# Designing a binder against thioredoxin, one round at a time

The target is a bacterial thioredoxin, a small protein whose Cys-Gly-Pro-Cys motif reduces disulfide bonds in other proteins. The binder is a 63-residue minibinder. Everything here, structures and outcomes alike, is computed rather than measured.

Target sequence: MPIADAIVTCPHCGAKNRLGTPPAGQVPVCGACKQPLPWLVEAKAGLSSELSASVPVLVDFWAEWCGPCRMVAPVLEEIARDYAGKIKIVKLNVDHHPLASSAYSVSSIPTLMLFKNGQPVDRIVGALPKGALLQRLMPHLSPKN

Starting binder sequence: MLVIIDLRNKKLYVFMEGELIEIFRDVEELTEKNGRLFVRTKEGQAAAFNTRDKDVEFLIIDQ

Structure prediction before any mutation:
């Protein structure tokens, strides 16, 4: 049986939304108020299916045993909220997806890779504080709402 | 991947395909355990490198 999509609370109106795959070229929006939703997903079938988005895709390569990786997770949740409609964030567990990590030469974690139009445009090795991470990402992102 | 560890200047450099992609400055922790090299800087940058990955070379300089 397929696992249900994540449930996301709209930060604008409070409605609960099932975070499914949006139509091609679209971003997830709240069913009630139509505002963009935070777009943060866990890769389930690998990475390639997650890279097809009309906005930049930030991939977080992580593992449960990685202490520094735990510092990144809350920062990514904040960025997903602050840049709703402007970024897709994908968490990829390297122990569950070894082929994806080897395909992108990920030999340290956390590693964050930013993709635009399916192509890597930056690689960030290591966990960074939110301000420093945003400085690396901002050249590739539209201004937040 | 080539990881150069500069012990004197407390820096760690990450190169991929000959290009410098990351610098860890003011390294405060550098610990190898269970096939992983953990690095942490004064400013809070941190990572774990796989020391058993055949595609990663480590070089230590102490000049």
């Amino acid at each position: 049986m397929p696992i249900a999509d994540a449930i996301v609370t709209c930060p604008h109106c409070g409605a609960k939304n099932r975070l499914g795959t949006p139509p091609a070229g679209q971003v997830p929006v709240c069913g009630a108020c139509k505002q963009p939703l935070p777009w943060l997903v866990e890769a389930k079938a690998g990475l390639s299916s997650e890279l097809s988005a009309s906005v930049p895709v930030l991939v977080d390569f992580w593992a449960e045993w990685c202490g520094p990786c735990r510092m990144v997770a809350p920062v990514l949740e904040e960025i997903a909220r602050d840049y709703a409609g402007k970024i897709k964030i994908v968490k990829l567990n390297v122990d569950h997806h070894p082929l994806a990590s080897s395909a992108y030469s990920v030999s340290s974690i956390p590693t964050l890779m930013l993709f635009k139009n399916g192509q890597p445009v930056d690689r960030i090795v290591g966990a960074l504080p939110k301000g420093a991470l945003l400085q690396r990402l901002m050249p590739h992102l539209s201004p937040k709402n | 991947m080539l990881v150069i560890i500069d012990l004197r200047n407390k820096k760690l450099y990450v190169f991929m395909e000959g290009e410098l992609i990351e610098i860890f400055r003011d390294v405060e922790e550098l610990t190898e355990k269970n096939g992983r090299l953990f690095v942490r800087t004064k400013e809070g940058q941190a990572a774990a490198f796989n020391t058993r990955d055949k595609d990663v070379e480590f070089l230590i300089i102490d000049q």

The site is a patch around the target's active-site motif. W65, C66 and P68 form one greasy area, with M71 just beyond. Beside them runs the loop from S105 to P110, then the strand R123 to V125 and the loop G126 to P129. R136 adds a positive charge at the edge. The binder meets this surface mainly with its strands.

Each round tests replacements on the running best, which changes only when a new design is predicted to bind better.

## 1. V14->L and M16->I

Problem: Both residues sit on the binder's second strand. V14 only grazes the target's V125, while M16 rests against the target's R123. How would you characterise the effect of V14->L and M16->I on binding to the target?

Solution: Binding is predicted to suffer, so the starting design stays the running best. L14 now makes firm contact with V125, and I16 keeps its hold on R123. Elsewhere, binder Q45 gains a hydrogen bond to V125's backbone, but binder F49 loses its contact with V125. That loss may outweigh the gains, though the two replacements can't be separated.

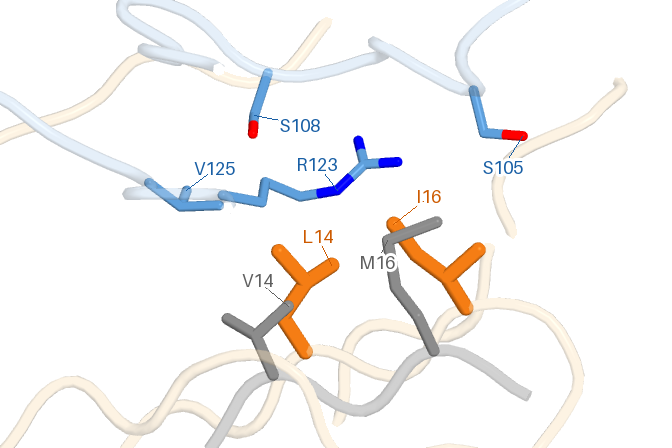
V14->L and M16->I near the target's S105, S108, R123 and V125, with the old side chains in gray, the new in orange and the target in blue. Each close-up shows one of several predicted models, with close polar atoms joined by dashes; some don't hold up in repeat predictions, and the text doesn't count them.

## 2. F24->Y, E43->K and G44->R

Problem: F24, on the third strand, lies against the target's V125. E43 and G44 are near the start of the sixth strand, brushing the target's P129 and its M71 and A127 respectively. What do F24->Y, E43->K and G44->R do to the binder's affinity for the target?

Solution: They lower it by a large margin, according to the prediction, and the running best is unchanged. The model offers no trustworthy placement for this variant, so its contacts can't explain the drop. One possible factor is charge: two new positive side chains arrive together, one replacing a negative one.

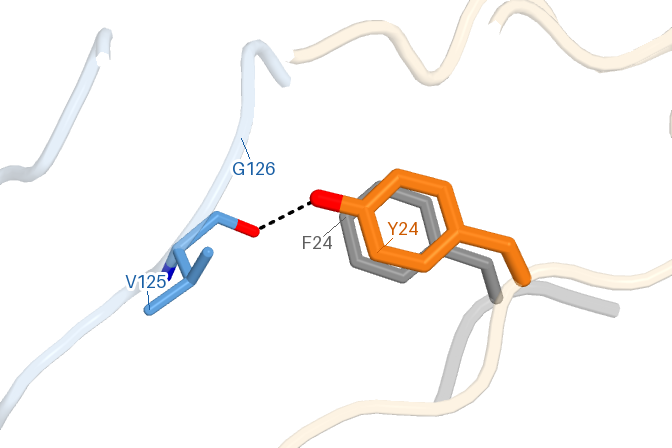
F24->Y beside the target's V125 and G126.

## 3. F24->L, A46->E and A48->L

Problem: F24 again faces the target's V125. On the sixth strand, A46 touches P68 and A48 touches W65, and their backbones hydrogen-bond to those of the target's A127 and I109. Do F24->L, A46->E and A48->L make the binder–target association less stable?

Solution: Yes, it is predicted to be less stable, and the running best stands. L48 reaches C66 and P68 as well as W65, E46 adds M71, and both backbone pairings survive. L24, however, now only skims V125. A likely reason is that leucine, smaller than phenylalanine and not aromatic, covers that valine less well.

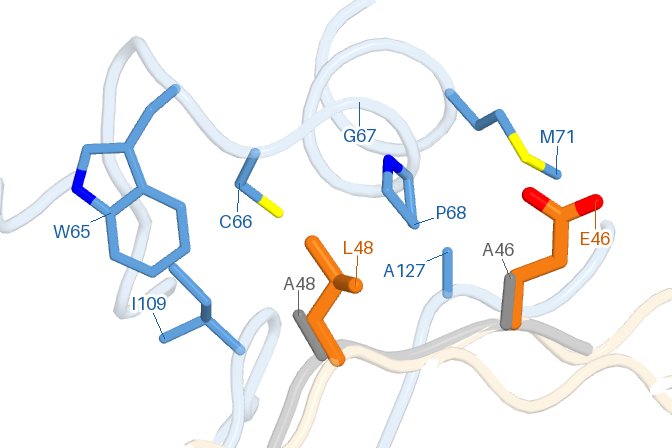
A46->E and A48->L around the target's W65, P68, M71 and I109.

## 4. E22->M, A46->L and A48->H

Problem: E22, on the third strand, forms a salt bridge with the target's R136, a hydrogen bond to V125's backbone and a contact with V125 itself. A46 and A48 are the small sixth-strand residues beside P68 and W65. Is the effect of E22->M, A46->L and A48->H on affinity positive, negative or null?

Solution: Negative, and strongly so, in the prediction; nothing is carried forward. There is no dependable pose to compare. Still, methionine carries no charge, so it can't replace the glutamate's salt bridge to R136, which plausibly contributes to the loss. The other two replacements may matter as well.

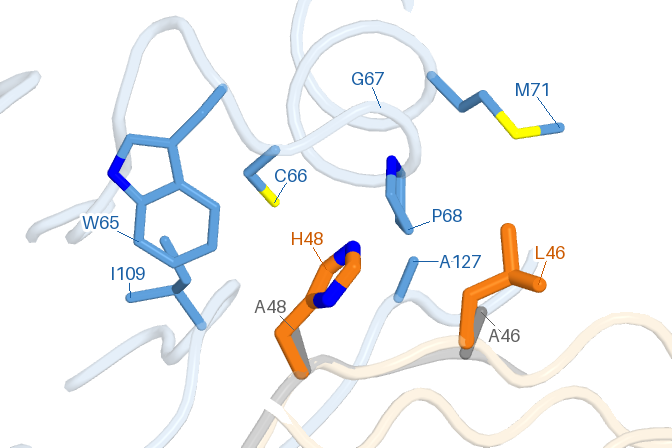
A46->L and A48->H near the target's W65, C66, P68 and I109.

## 5. R36->L and F49->Y

Problem: R36, on the fifth strand, lies against the target's W65. F49, on the sixth, covers the target's S108 and V125. Following R36->L and F49->Y, how does the binder compare with the running best in its binding to the target?

Solution: It is expected to bind far worse, so the starting design remains in place. Both replacements look modest: one swaps a charged chain for a greasy one, the other adds a hydroxyl to an aromatic ring. The modelled interface is too uncertain to show which of them does the harm, or how.

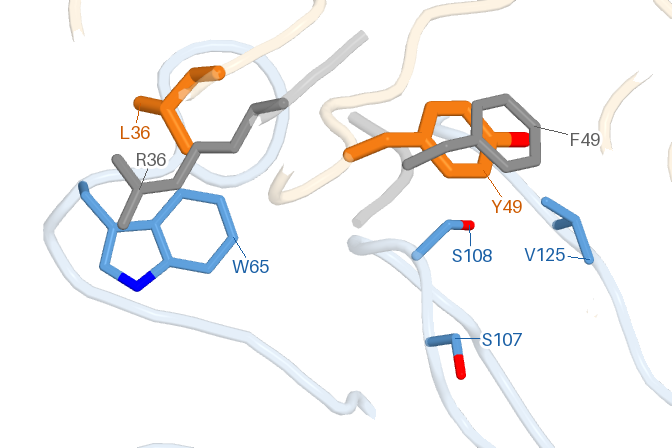
R36->L and F49->Y near the target's W65, S107, S108 and V125.

## 6. K33->R and R36->W

Problem: K33, on the fourth strand, has no lasting contact with the target. R36 still lies against the target's W65. How would you characterise the effect of K33->R and R36->W on binding?

Solution: Binding is predicted to improve, and both replacements join the running best. W36 keeps W65 and adds the target's I109, while binder F38 gains P68 and A48 lets go of W65. Tryptophan's large aromatic surface probably suits this greasy area better than arginine's charge. R33 still touches nothing, but no variant tests it alone.

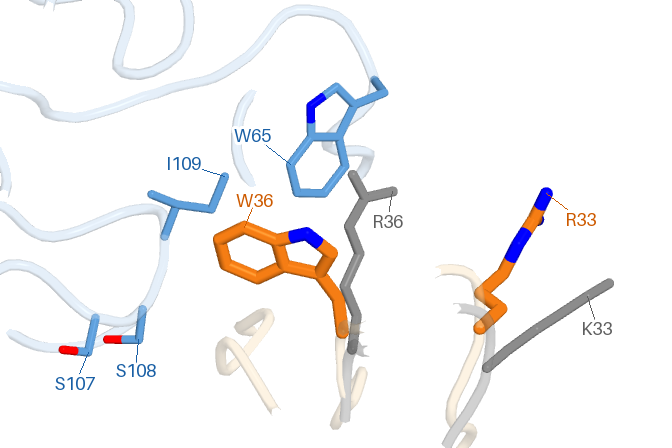
R36->W and K33->R near the target's W65, S107, S108 and I109.

## 7. E22->D and D53->E

Problem: These replacements keep the negative charge and alter only side-chain length. E22 pairs with the target's R136 and hydrogen-bonds to V125's backbone; D53, in a loop, hydrogen-bonds to the target's S107. What do E22->D and D53->E do to the binder's affinity?

Solution: They are predicted to lower it greatly, and the running best holds. D22 retains every listed contact, salt bridge included. E53 loses its hydrogen bond and merely grazes S107. The longer side chain may fit poorly there, although the shorter D22 could also carry a cost that the contacts don't show.

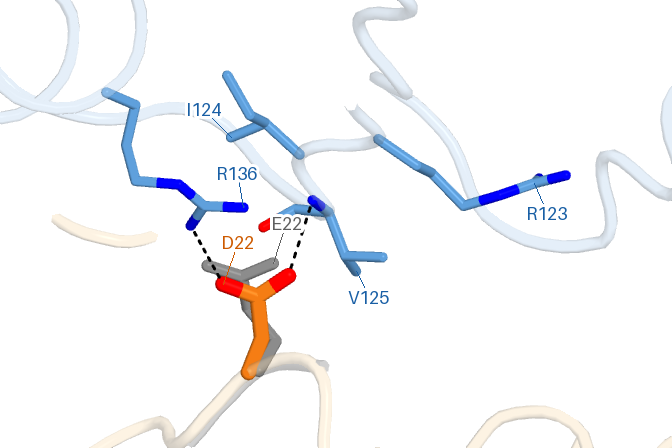
E22->D near the target's R123, V125 and R136.

## 8. A48->L, L59->I and D62->G

Problem: A48 now meets the target only through its backbone hydrogen bond with I109. L59, on the seventh strand, and D62, in the loop after it, have no steady contact. Do A48->L, L59->I and D62->G make the association less stable?

Solution: No, it is predicted to become more stable, and all three are carried forward. L48 settles against the target's W65, C66 and I109 and keeps the backbone bond, while F38 gives up W65. A bigger greasy side chain likely covers this greasy area better than alanine does. The same leucine appeared in round 3's weaker design, but with other replacements and without W36.

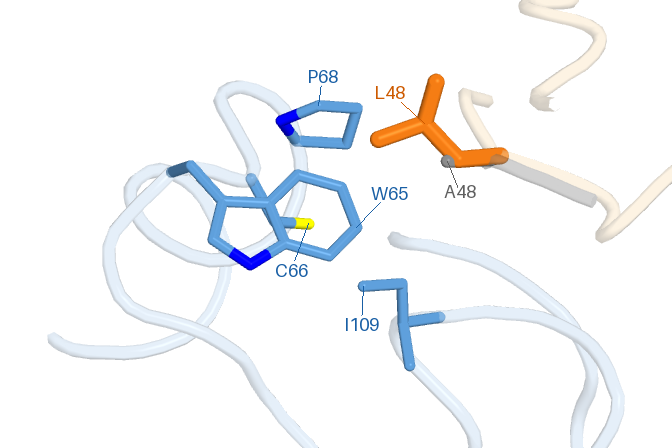
A48->L beside the target's W65, C66, P68 and I109.

## 9. M16->Q, W36->M and F49->H

Problem: Three contact residues change at once: M16 against the target's R123, W36 against W65 and I109, and F49 against S108 and V125. Is the effect of M16->Q, W36->M and F49->H on affinity positive, negative or null?

Solution: Negative by a wide margin, as modelled, so the design from round 8 stays the running best. No reliable pose emerges. Glutamine and histidine are more polar than the residues they replace, and methionine gives up tryptophan's aromatic surface, so a weaker greasy contact is a reasonable guess.

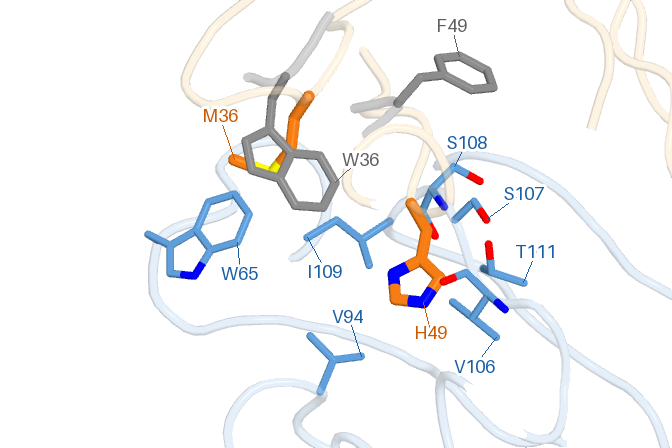
W36->M and F49->H, laid onto the earlier design's pose, near the target's W65, S107, S108 and I109.

## 10. M16->Y, A46->I and D53->N

Problem: M16 touches the target's R123, A46 touches P68, and D53 hydrogen-bonds to S107. Following M16->Y, A46->I and D53->N, how does the binder compare with the running best?

Solution: It is predicted to bind far worse, and the running best doesn't move. Y16 gains S105 and a hydrogen bond to R123, and I46 adds M71. Against that, N53 loses its hydrogen bond to S107, L48 loses W65 and F38 loses P68. Those losses may outweigh the gains, but no single replacement can be blamed.

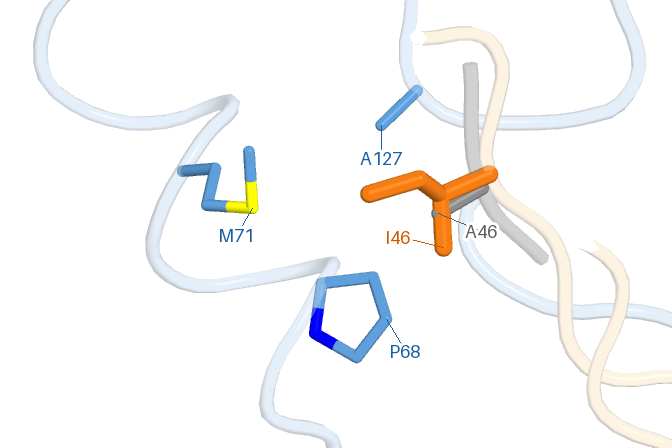
A46->I near the target's P68, M71 and A127.

## 11. F15->Y and D55->N

Problem: F15, on the second strand, and D55, in a loop, both lack steady contact with the target. How would you characterise the effect of F15->Y and D55->N on binding?

Solution: Binding is predicted to be essentially unaltered, and the running best is kept. Y15 and N55 don't touch the target either. With the interface contacts unchanged, a flat result is what one would expect.

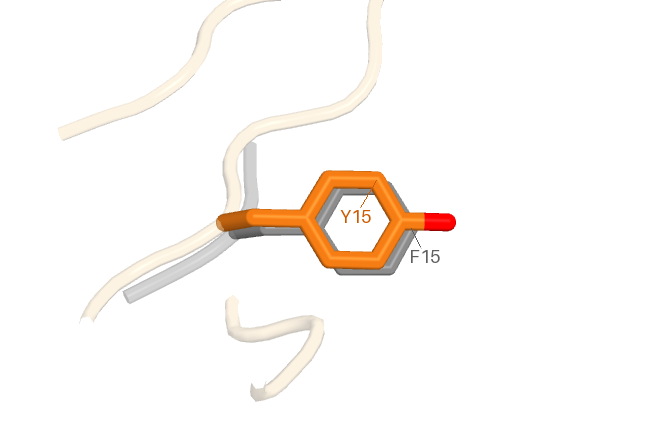
F15->Y, with no target residue close enough to be drawn.

## 12. M1->H, Q45->P and A47->Y

Problem: M1, on the first strand, lies against the target's S107. On the sixth, Q45 rests on L128 and A47 lightly brushes P68, I109 and G126. What do M1->H, Q45->P and A47->Y do to the binder's affinity?

Solution: They lower it sharply in the prediction, and none is kept. The pose is unreliable, so contacts don't settle the cause. Size offers one plausible reason, since a bulky tyrosine takes the place of a tiny alanine right beside the target.

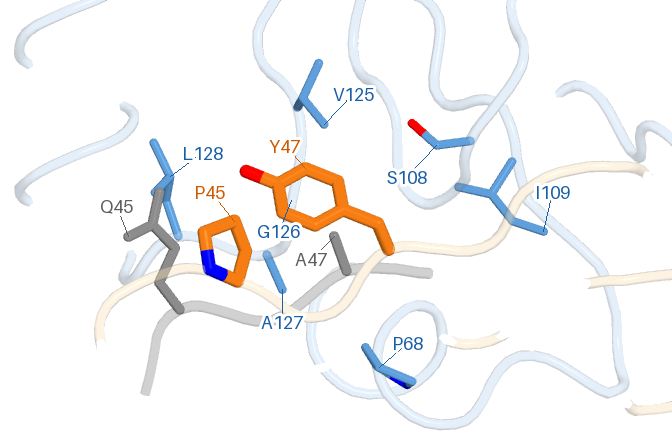
Q45->P and A47->Y near the target's P68, I109, G126 and L128.

## 13. R40->M and I60->V

Problem: R40, on the fifth strand, and I60, on the seventh, make no steady contact with the target. Do R40->M and I60->V make the association less stable?

Solution: No, stability is predicted to be about the same, and the running best stays. Neither new side chain reaches the target. Even losing arginine's charge has no visible effect here, probably because it lies away from the interface.

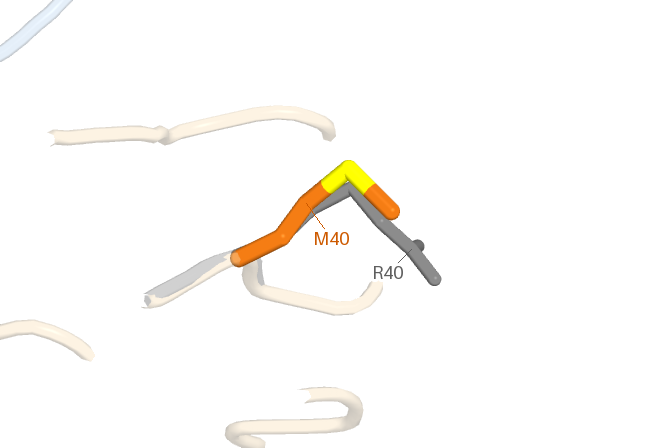
R40->M, with no target residue close enough to be drawn.

## 14. M16->F, G44->D and I59->K

Problem: M16 lies against the target's R123, G44 skims M71 and A127, and I59 touches nothing on the target. Is the effect of M16->F, G44->D and I59->K on affinity positive, negative or null?

Solution: Positive, by prediction, and all three enter the running best. F16 keeps R123 and adds the target's S105, while D44 brushes P129 as well as its earlier neighbors. The larger aromatic side chain at 16 may be what helps, but D44 and K59 arrive with it and could share the credit.

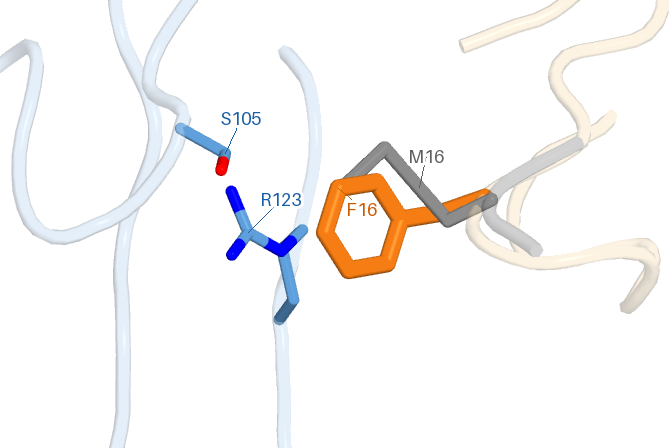
M16->F beside the target's S105 and R123.

## 15. Q45->V and L48->V

Problem: Q45 rests on the target's L128, and L48 covers W65, C66 and I109. Following Q45->V and L48->V, how does the binder compare with the running best?

Solution: It is expected to bind far worse, leaving the running best as it was. V45 loses L128. V48 keeps W65 and its backbone bond to I109, and gains P68, but its side chain gives up C66 and I109. Binder residues V14, W36 and F38 also lose contacts. Valine's smaller size probably leaves part of the surface uncovered.

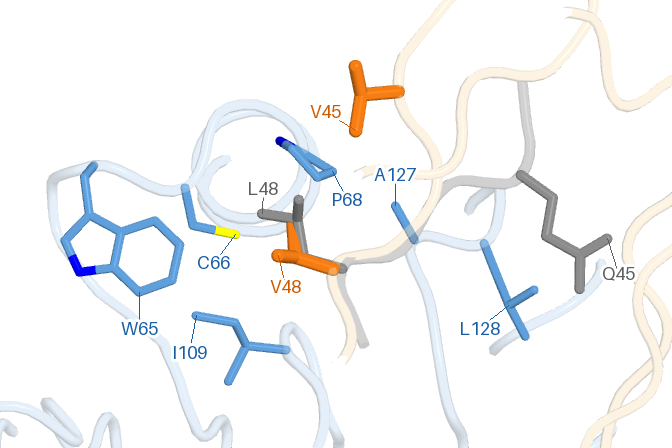
Q45->V and L48->V near the target's W65, C66, I109 and L128.

## 16. F49->T and D53->N

Problem: F49 covers the target's S108 and V125, and D53 hydrogen-bonds to S107. How would you characterise the effect of F49->T and D53->N on binding?

Solution: Binding is predicted to suffer badly, and the running best remains. T49 hydrogen-bonds to S107's backbone but abandons S108 and V125, and N53 only grazes S107. The small, polar threonine likely can't replace the phenylalanine's broad greasy contact, though D53->N may add to the damage.

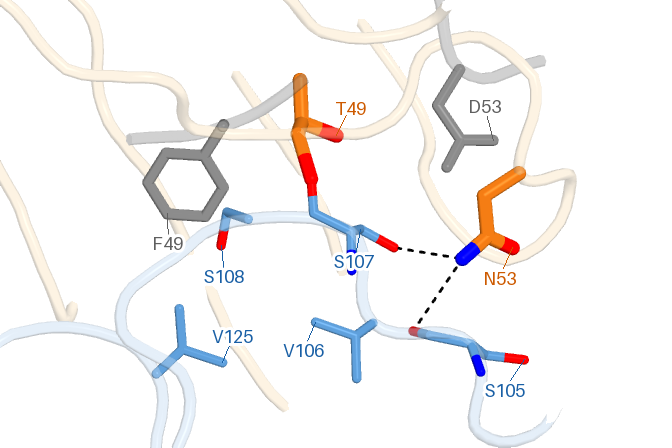
F49->T and D53->N near the target's S107, S108 and V125.

## 17. I21->F and E22->V

Problem: These neighbors sit on the third strand. I21 lies against the target's R123, and E22 holds R136 and V125. What do I21->F and E22->V do to the binder's affinity?

Solution: They are predicted to lower it greatly, and neither is kept. F21 adds V125 to its contact with R123, but V22 loses both the salt bridge and the hydrogen bond to V125's backbone. Losing the negative charge opposite R136 is the likeliest reason.

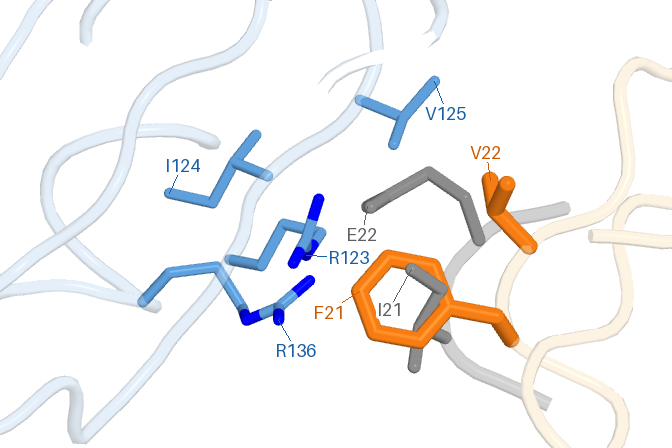
I21->F and E22->V near the target's R123, V125 and R136.

## The final design and what this target wants

The overall best is the design from round 14, with R33, W36, L48, F16, D44, K59 and G62 in place. It is predicted to bind far better than the starting design.

Final binder sequence: MLVIIDLRNKKLYVFFEGELIEIFRDVEELTERNGWLFVRTKEDQAALFNTRDKDVEFKIIGQ

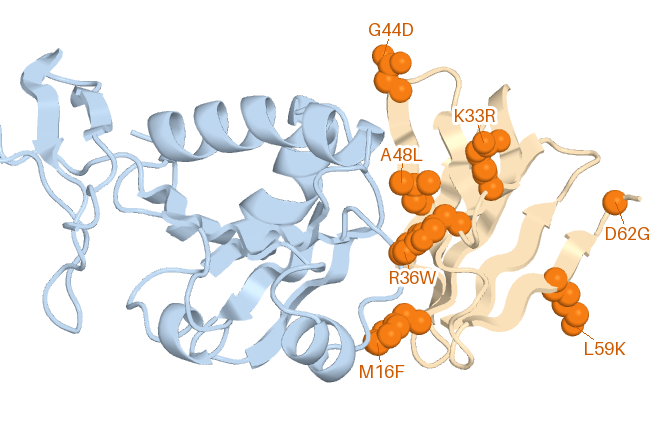
The whole final complex, with the target in pale blue, the binder in pale orange and the side chains that differ from the start as orange spheres.

The predictions favor broad, greasy side chains over the target's W65, C66 and I109: tryptophan at binder position 36 and leucine at 48. Arginine at 36, or alanine or valine at 48, appears in weaker designs. Aromatic residues also look right at 24 and 49, facing V125, since every replacement tried there belongs to a losing round. Phenylalanine at 16 is promising beside S105 and R123, but it was never tested alone.

Polar contacts need precision. Glutamate at 22 answers R136, and aspartate at 53 holds S107; even close relatives of either appear only in designs predicted to be far worse. At 45 and 46, the original glutamine and alanine are the safer choice, though their replacements always came with others.

What to avoid is trading these greasy or charged contacts for small or polar substitutes, or expecting an extra contact to make up for a lost one. Positions facing away from the target, such as 15, 40, 55 and 60, tolerate the changes tried and offer little to gain.